The target was a peptidylprolyl isomerase from a Xanthomonadales bacterium, with this sequence: MAIFINKVEISDEEIGREMQYHPAETREGAWHSAAQSLVIRQLLLQQAANNGLSADDALNSSSQQEEAVIDQLLEQDVKVPQADTATCRRFYDTHQESFIDKESGQRRAFDEVHEQIRGYIHTKAMRVAVAEYIKALSFEAEIKGFDL

The starting design was a 77-residue minibinder: MSALAPLREAMLREYEKLFDSRHFYDPDGDKPYDDPRPKPALTKAQRRAYFKVSFERYFPPLLLNYAIDDLDEIEFD

The two are predicted to dock like this:
Amino acid sequence: MAIFINKVEISDEEIGREMQYHPAETREGAWHSAAQSLVIRQLLLQQAANNGLSADDALNSSSQQEEAVIDQLLEQDVKVPQADTATCRRFYDTHQESFIDKESGQRRAFDEVHEQIRGYIHTKAMRVAVAEYIKALSFEAEIKGFDL
Amino acid sequence: MSALAPLREAMLREYEKLFDSRHFYDPDGDKPYDDPRPKPALTKAQRRAYFKVSFERYFPPLLLNYAIDDLDEIEFD
């Protein structure tokens, strides 16, 4: 039942302890989410180590230290350009219902929401890019006992 | 400071929704329960900080759930 990521074990005991952080609809869902979290974290930490970001302290790392290393890795390796104004305008035109002020019923002008639209589009693109980065790591890794 | 901060904030909001609407399970138990972790009496600001700490453990799986489209992140208030 153990999971291995490039010959590094993730034990059933570790997964069980992780479950407390994973709300789910079923026990199997909680287990799967917990296992998935540990697999992804291991992939990212191993890649960070390959890039020289955390070579000397992985055994004593806290959750906050691991999170900082993962952020540094992703900032270095995942680049997403900001959406240009034309892209923001098209989003605005195709999602008119999202820009109706609930209290007044009037649609907010593009210039009023342009910055929010740009941030939203970039955040979504970043999420996709990070997900694709993780999937690429999983294709290159030897993963046993778990389907990511 | 971090280029990922906006993403983390968006995903923290997603985590908070799951936290409030889903159940937790023990590895050996089959009964669902509300969040078992101790929750001190907190102000709204302290509660937000609490969710951010707990979210760090949940952040990796949320990255793979990228199909969620949540326009609630666009603030019109």

The site was broad and mostly helical. On the target it included a loop from His22 to Thr26, an acidic stretch (Glu67, Asp71, Glu75), nonpolar residues such as Ile40, Phe99 and Ile134, and the basic Lys124 and Arg127. The binder covered it with two helices and long loops.

All structures and outcomes here were computed, and none was measured. Each variant carried one substitution in the binder and was compared with the template, the best design up to that point.

## Arg22Ile

Arg22Ile was predicted to weaken binding. In the loop after the binder's first helix, arginine had lain along target Pro23, Ala24 and Glu25, forming a salt bridge with the glutamate. Isoleucine reached only Pro23, and binder Met11 and Glu14 lost touch with target Arg127. The shorter, uncharged side chain probably covered this loop less well.

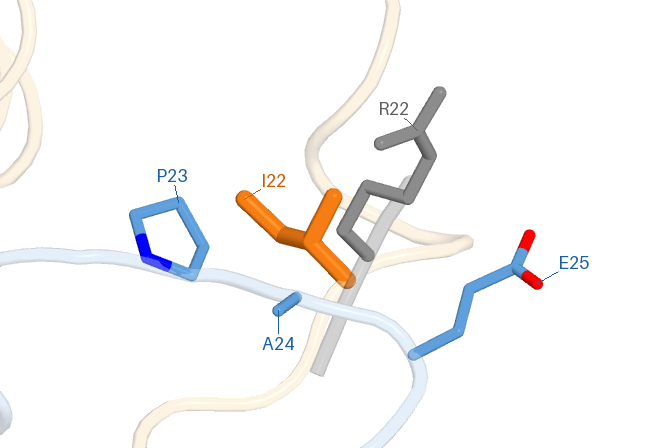
Arg22Ile beside target Pro23, Ala24 and Glu25, with the old side chain gray, the new one orange and target residues blue. Only one of the repeated predictions is pictured each time, with dashes for its possible hydrogen bonds; the description keeps to bonds found in a majority of the models.

## Tyr25Asp

The computed outcome for Tyr25Asp was a loss. This loop tyrosine had hydrogen-bonded to the backbone of target Glu25 and rested against Glu25, Thr26, Arg27 and Ala30. The variant could not be placed reliably, which left the cause uncertain, but aspartate lacks the ring's reach and broad surface.

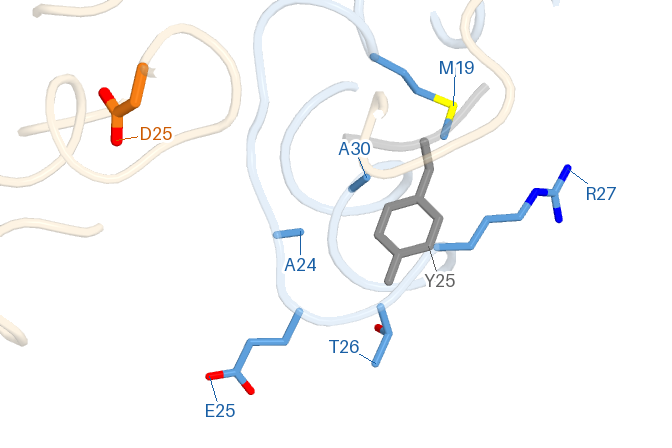
Tyr25Asp, overlaid on the template's pose, with target Glu25, Thr26, Arg27 and Ala30.

## Arg8Met

Arg8Met made the design a poorer predicted binder. From the first helix, arginine had formed salt bridges with target Glu67 and Asp71. Methionine keeps much of the length but has no charge to offer these acids, a plausible cause, although no trustworthy pose emerged to check it.

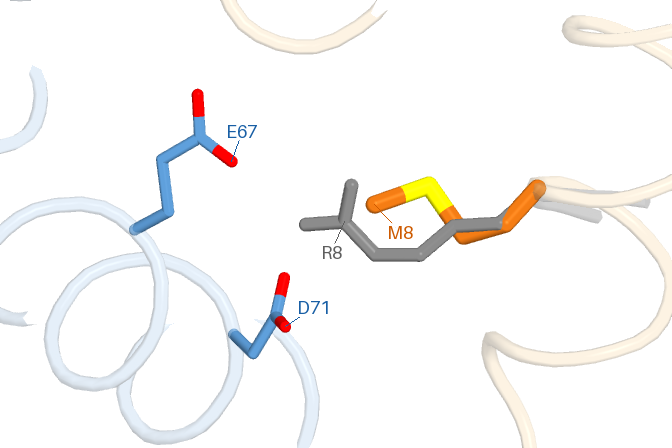
Arg8Met with target Glu67 and Asp71.

## Pro60Glu

With Pro60Glu, affinity was expected to stay about the same. Proline, in the second helix, had touched target Ile40. Glutamate reached target Leu44 and Ile70 instead, but brought its charge near Glu67 and Asp71. New packing may have offset that repulsion and the contacts lost elsewhere, including the salt bridge from binder Glu14 to target Arg127. The starting design remained the template.

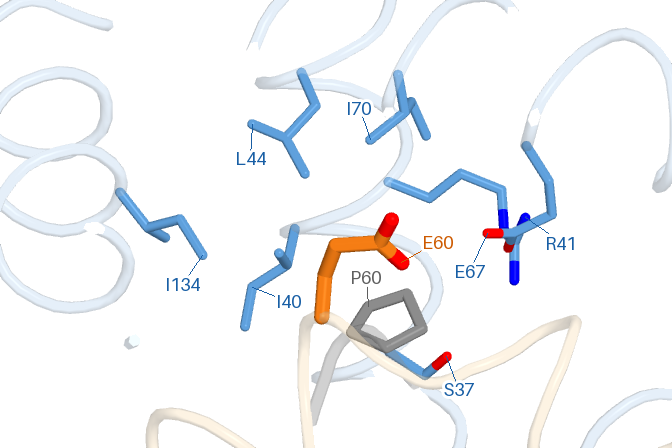
Pro60Glu among target Ile40, Leu44, Glu67 and Ile70.

## Glu14Leu

In the computational screen, Glu14Leu weakened binding greatly. Glutamate, on the first helix, had paired with target Arg127, which leucine cannot do, and the modelled pose became unreliable. The previous variant had lost the same salt bridge at no net cost, so that bridge was probably only part of the explanation.

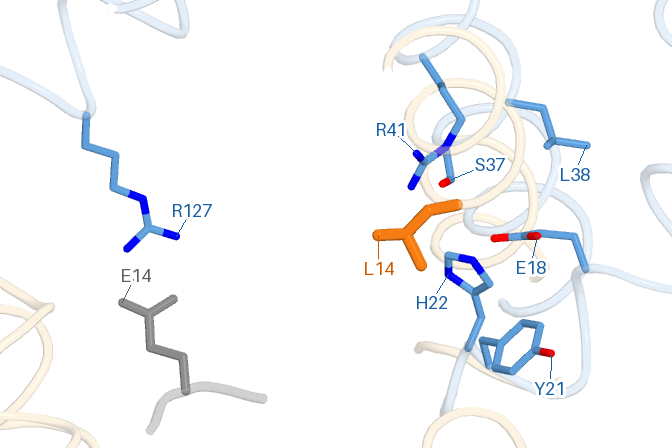
Glu14Leu, overlaid on the template's pose, with target residues including Glu18, Arg41 and Arg127.

## Glu14Ile

The predicted result of Glu14Ile was a large loss. Isoleucine likewise removed the charge facing target Arg127 and gave no dependable pose. Two differently branched side chains had fared alike, suggesting that nonpolar character mattered more here than shape.

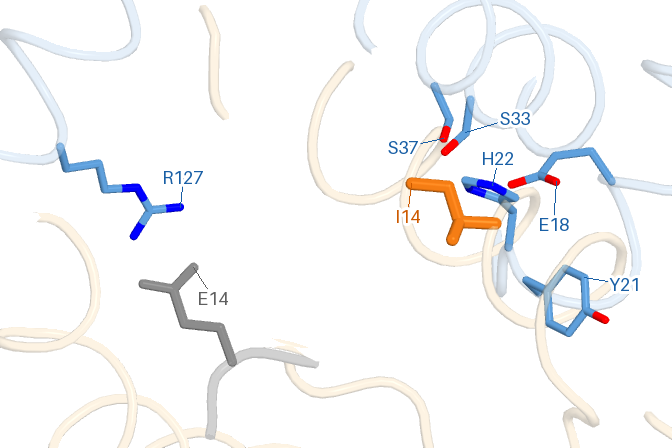
Glu14Ile, overlaid on the template's pose, with target residues including Tyr21, His22 and Arg127.

## Arg8Asn

Arg8Asn produced a far poorer binder in the predictions. Its placement was again uncertain. Like methionine, asparagine cannot form salt bridges with target Glu67 and Asp71. It is also shorter and less favorable in a helix, which may explain the heavier penalty.

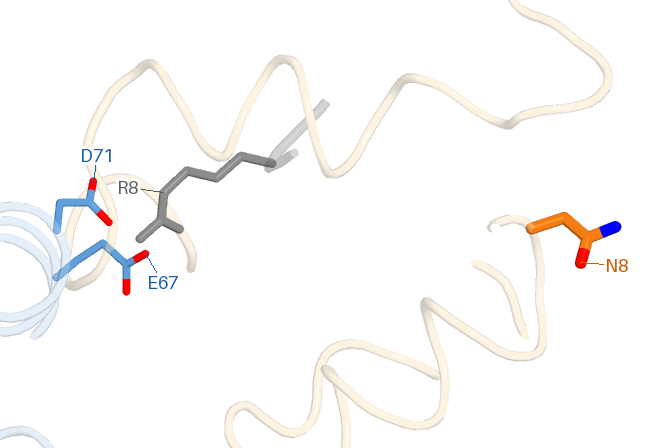
Arg8Asn, overlaid on the template's pose, with target Glu67 and Asp71.

## Met11Asp

With Met11Asp, predicted affinity fell sharply. Methionine, also on the first helix, had packed against target Arg127. Aspartate might seem a natural partner for arginine, but no reliable complex was obtained. A short, charged side chain may have been costly to bury, or may have unsettled the helix.

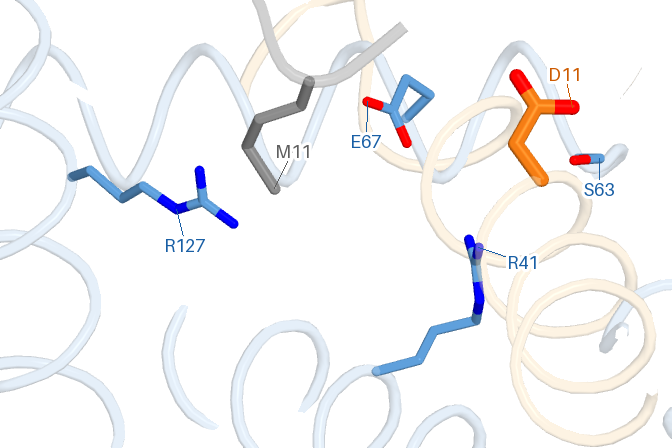
Met11Asp, overlaid on the template's pose, with target Arg41, Ser63, Glu67 and Arg127.

## Asp69Ile

Asp69Ile was predicted to strengthen binding. In the binder's final loop, aspartate had formed a salt bridge with target Lys124, whereas isoleucine hydrogen-bonded through its backbone to Arg127. Binder Met11 lost its packing on Arg127, and binder Arg22 its salt bridge to target Glu25. These contacts did not readily explain the gain, though the loop may have settled into a better position. This variant became the template.

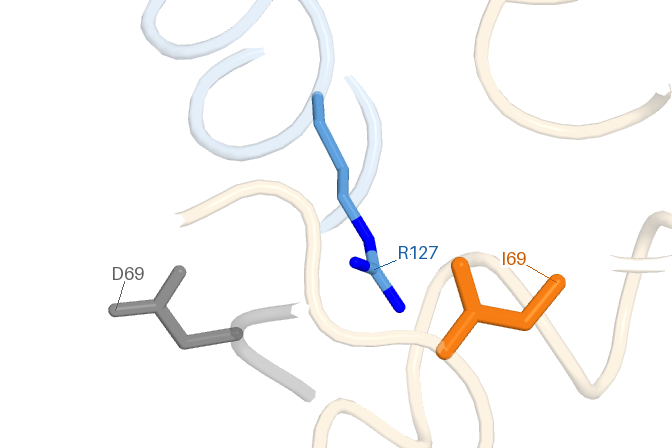
Asp69Ile with target Arg127, the old binder overlaid on the new pose.

## Asp70Thr

Against the new template, the computed outcome for Asp70Thr was a heavy loss. This loop aspartate had made no consistent target contact, and threonine only grazed target Arg127. Farther away, binder Tyr58 left target Pro23 and binder Phe76 left target Tyr120. Local contacts could not account for the result, so aspartate may have been shaping the binder's own loop.

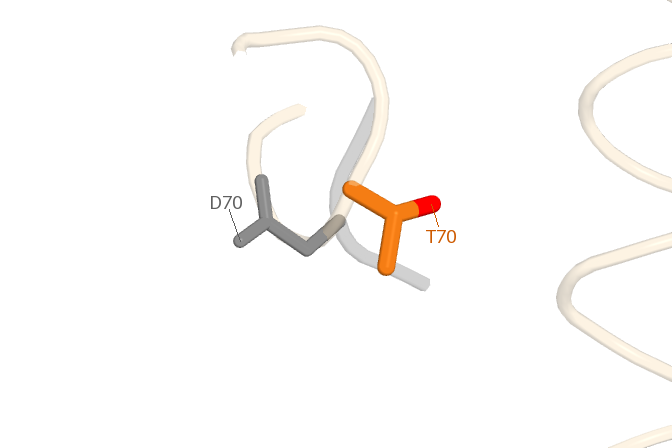
Asp70Thr, with no target residue close enough to be drawn.

## Arg57Tyr

Arg57Tyr left the design a weaker predicted binder. From the second helix, arginine had formed a salt bridge with target Glu18, packed against Tyr21 and made a backbone hydrogen bond to Ser37, despite lying near the like-charged Arg41. Tyrosine merely brushed target Arg41, Ser63, Glu66 and Glu67. Contacts gained elsewhere, including the restored salt bridge of binder Arg22, apparently did not compensate.

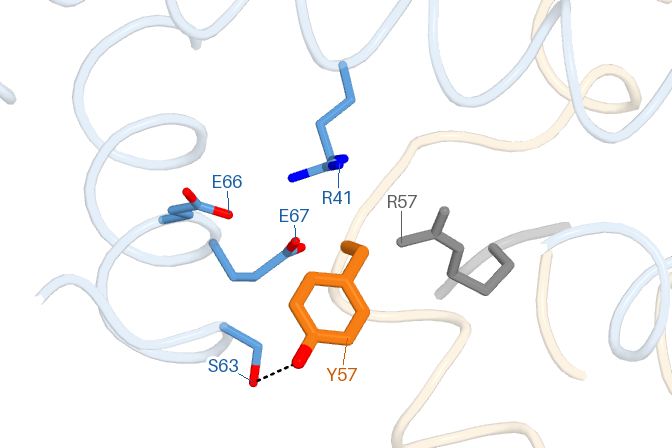
Arg57Tyr with target Arg41, Ser63, Glu66 and Glu67, the old binder overlaid on the new pose.

## Pro61Val

With Pro61Val, affinity was expected to increase. Proline, in the second helix, had touched target Gln36 and Ser37. Valine touched Ser33 and Ser37, while nearby binder Leu63 gained packing against target Ile134. Valine stays compact but frees the backbone from proline's ring, which may have let the helix seat better. The template now carried Pro61Val/Asp69Ile.

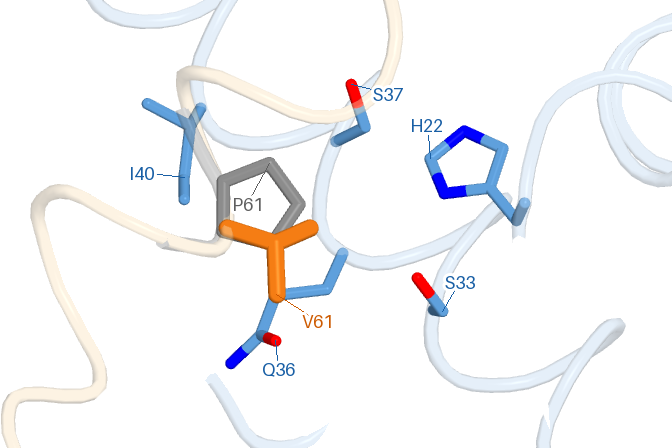
Pro61Val with target Ser33, Gln36 and Ser37.

## Leu4Val

Leu4Val was predicted to leave binding essentially unchanged. At the start of the first helix, leucine had contacted target Leu74 and Met126. Valine packed against target Asp71, Leu74 and Glu75 and made a backbone hydrogen bond to Glu75, while binder Ala3 took over Met126. Losses along the target's Pro23 loop may have cancelled any benefit, and the template kept leucine.

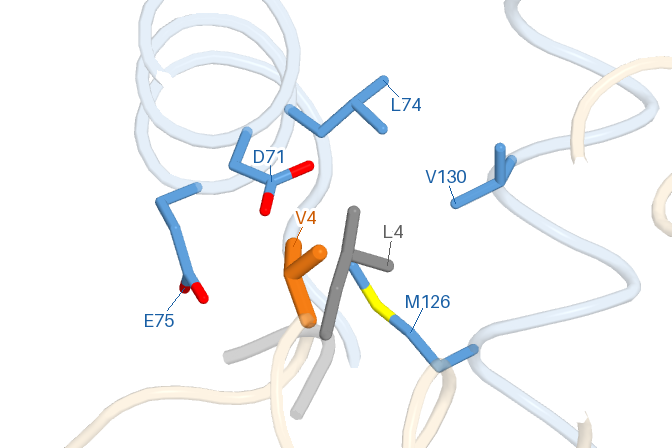
Leu4Val with target Asp71, Leu74, Glu75 and Met126.

## Tyr66Leu

The modelled outcome for Tyr66Leu was a gain. Both side chains, in the loop after the second helix, packed against target Arg127, Val128 and Ala131. Leucine added a backbone hydrogen bond to Arg127 as binder Leu62 lost its own, and binder Asp26 gained a backbone bond to target Arg27. The smaller aliphatic side chain may have fitted this surface more comfortably. The template became Pro61Val/Tyr66Leu/Asp69Ile.

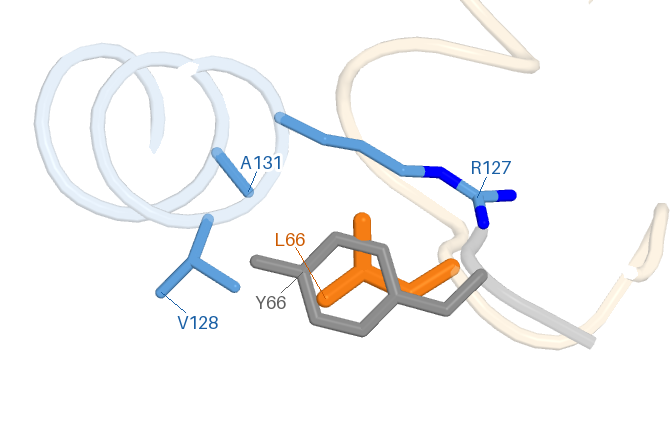
Tyr66Leu against target Arg127, Val128 and Ala131.

## Tyr25Asn

Tyr25Asn made the design a much poorer predicted binder. Asparagine kept no steady hold on the target, giving up tyrosine's hydrogen bond to the Glu25 backbone and its packing on Thr26, Arg27 and Ala30. Neighboring binder Arg22 and His23 also lost contacts with target Ala24. Since neutral asparagine and charged aspartate both did worse, the missing ring was the likelier cause than charge.

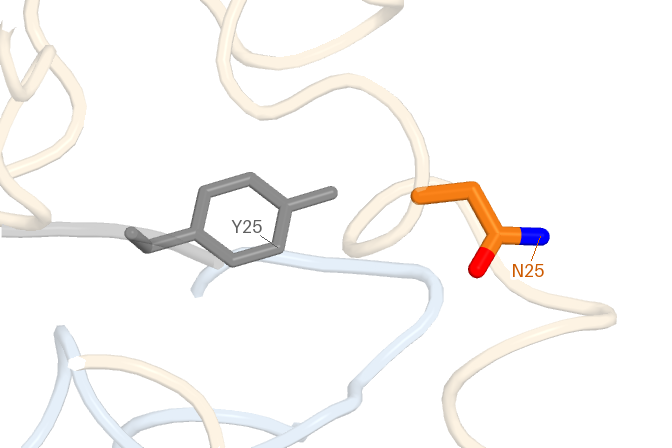
Tyr25Asn, with the old binder overlaid on the new pose and no target residue close enough to be drawn.

## Leu4Val on the updated template

With Leu4Val, predicted affinity again held level. Leucine had touched only target Leu74 in this template. Valine added packing against target Asp71 and Glu75 and a backbone bond to Glu75, but binder Met11, Arg22 and His23 shed contacts. Either aliphatic side chain seemed adequate, and leucine stayed.

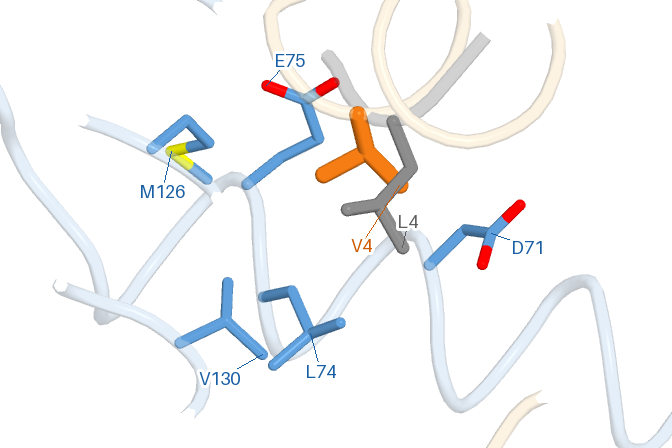
Leu4Val on the updated template, with target Asp71, Leu74 and Glu75.

## Phe76Leu

The screen predicted weaker binding for Phe76Leu. Near the binder's C terminus, phenylalanine had rested against target Phe99 and Val113. Leucine kept Phe99 but exchanged Val113 for the polar Gln116. The larger, flat ring probably covered this hydrophobic patch better.

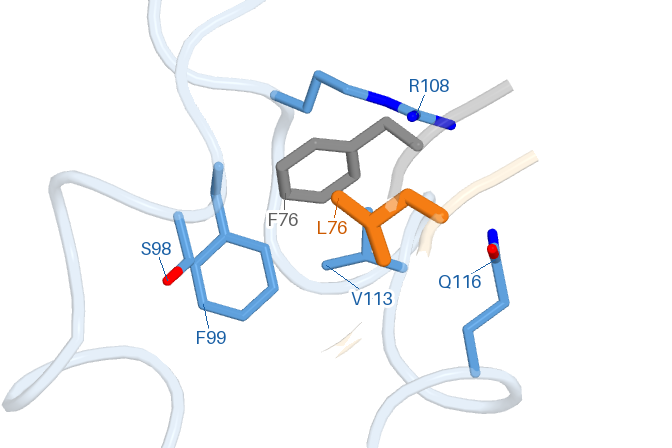
Phe76Leu with target Phe99, Val113 and Gln116.

## Leu64Met

The computed result of Leu64Met was a loss. At the end of the second helix, leucine had nestled among target Ile40, Ile134, Lys135 and Leu148. Methionine kept both isoleucines and reached Ala131, but left Lys135 and Leu148, while binder Leu66 lost target Ala131. A branched side chain seemed to fill this site better than a flexible, linear one.

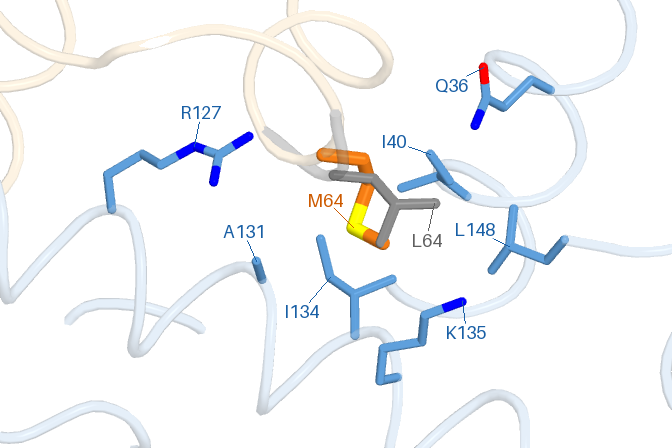
Leu64Met among target Ile40, Ala131, Ile134, Lys135 and Leu148.

## Leu4His

Leu4His yielded a poorer predicted binder. Histidine hydrogen-bonded to target Asp71 and packed against Asp71 and Met126, but abandoned Leu74, which both leucine and valine had touched. Binder Asp72 also lost a salt bridge with target Lys124. The new polar bond apparently did not repay these losses.

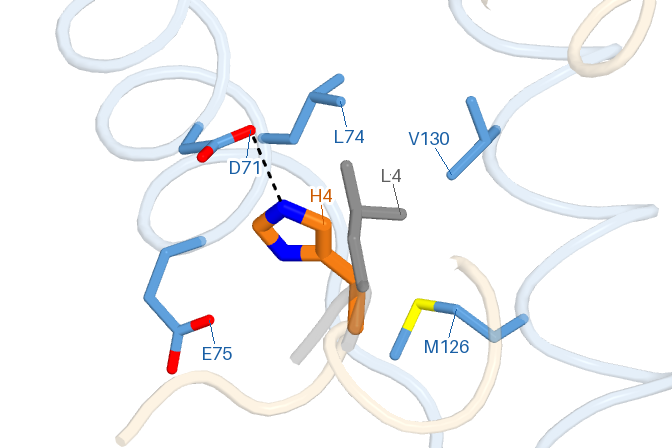
Leu4His with target Asp71, Leu74 and Met126.

## The resulting design

The best design was Pro61Val/Tyr66Leu/Asp69Ile, predicted to bind far better than the start and modelled with a confident interface: MSALAPLREAMLREYEKLFDSRHFYDPDGDKPYDDPRPKPALTKAQRRAYFKVSFERYFPVLLLNLAIIDLDEIEFD

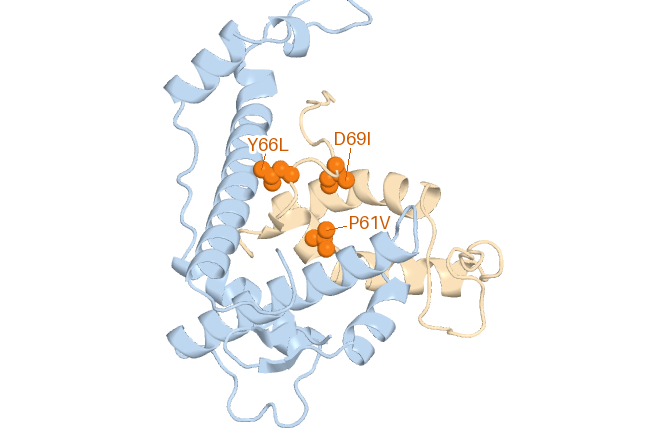
The final complex, with the target pale blue, the binder pale orange and the side chains that differ from the start as orange spheres.

## What the target wants

The predictions favor long, charged side chains opposite the target's acids: binder Arg8 toward Asp71, Arg57 toward Glu18, and Arg22 along the Pro23 loop. They favor aromatic rings at binder position 25, against target Thr26, Arg27 and Ala30, and at position 76, against Phe99 and Val113.

Aliphatic side chains are preferred at binder positions 61 (valine by target Ser37), 64 (leucine by Ile40 and Ile134), 66 (leucine by Val128 and Ala131) and 69 (isoleucine, with its backbone bonded to Arg127). Position 4 accepts leucine or valine against target Leu74, and position 60 tolerated glutamate.

The predictions argue against short polar replacements at binder positions 8, 11 and 25, nonpolar ones at 14, and histidine at 4. They also favor keeping binder Glu14 and Asp70, although neither made a steady target contact in the final model.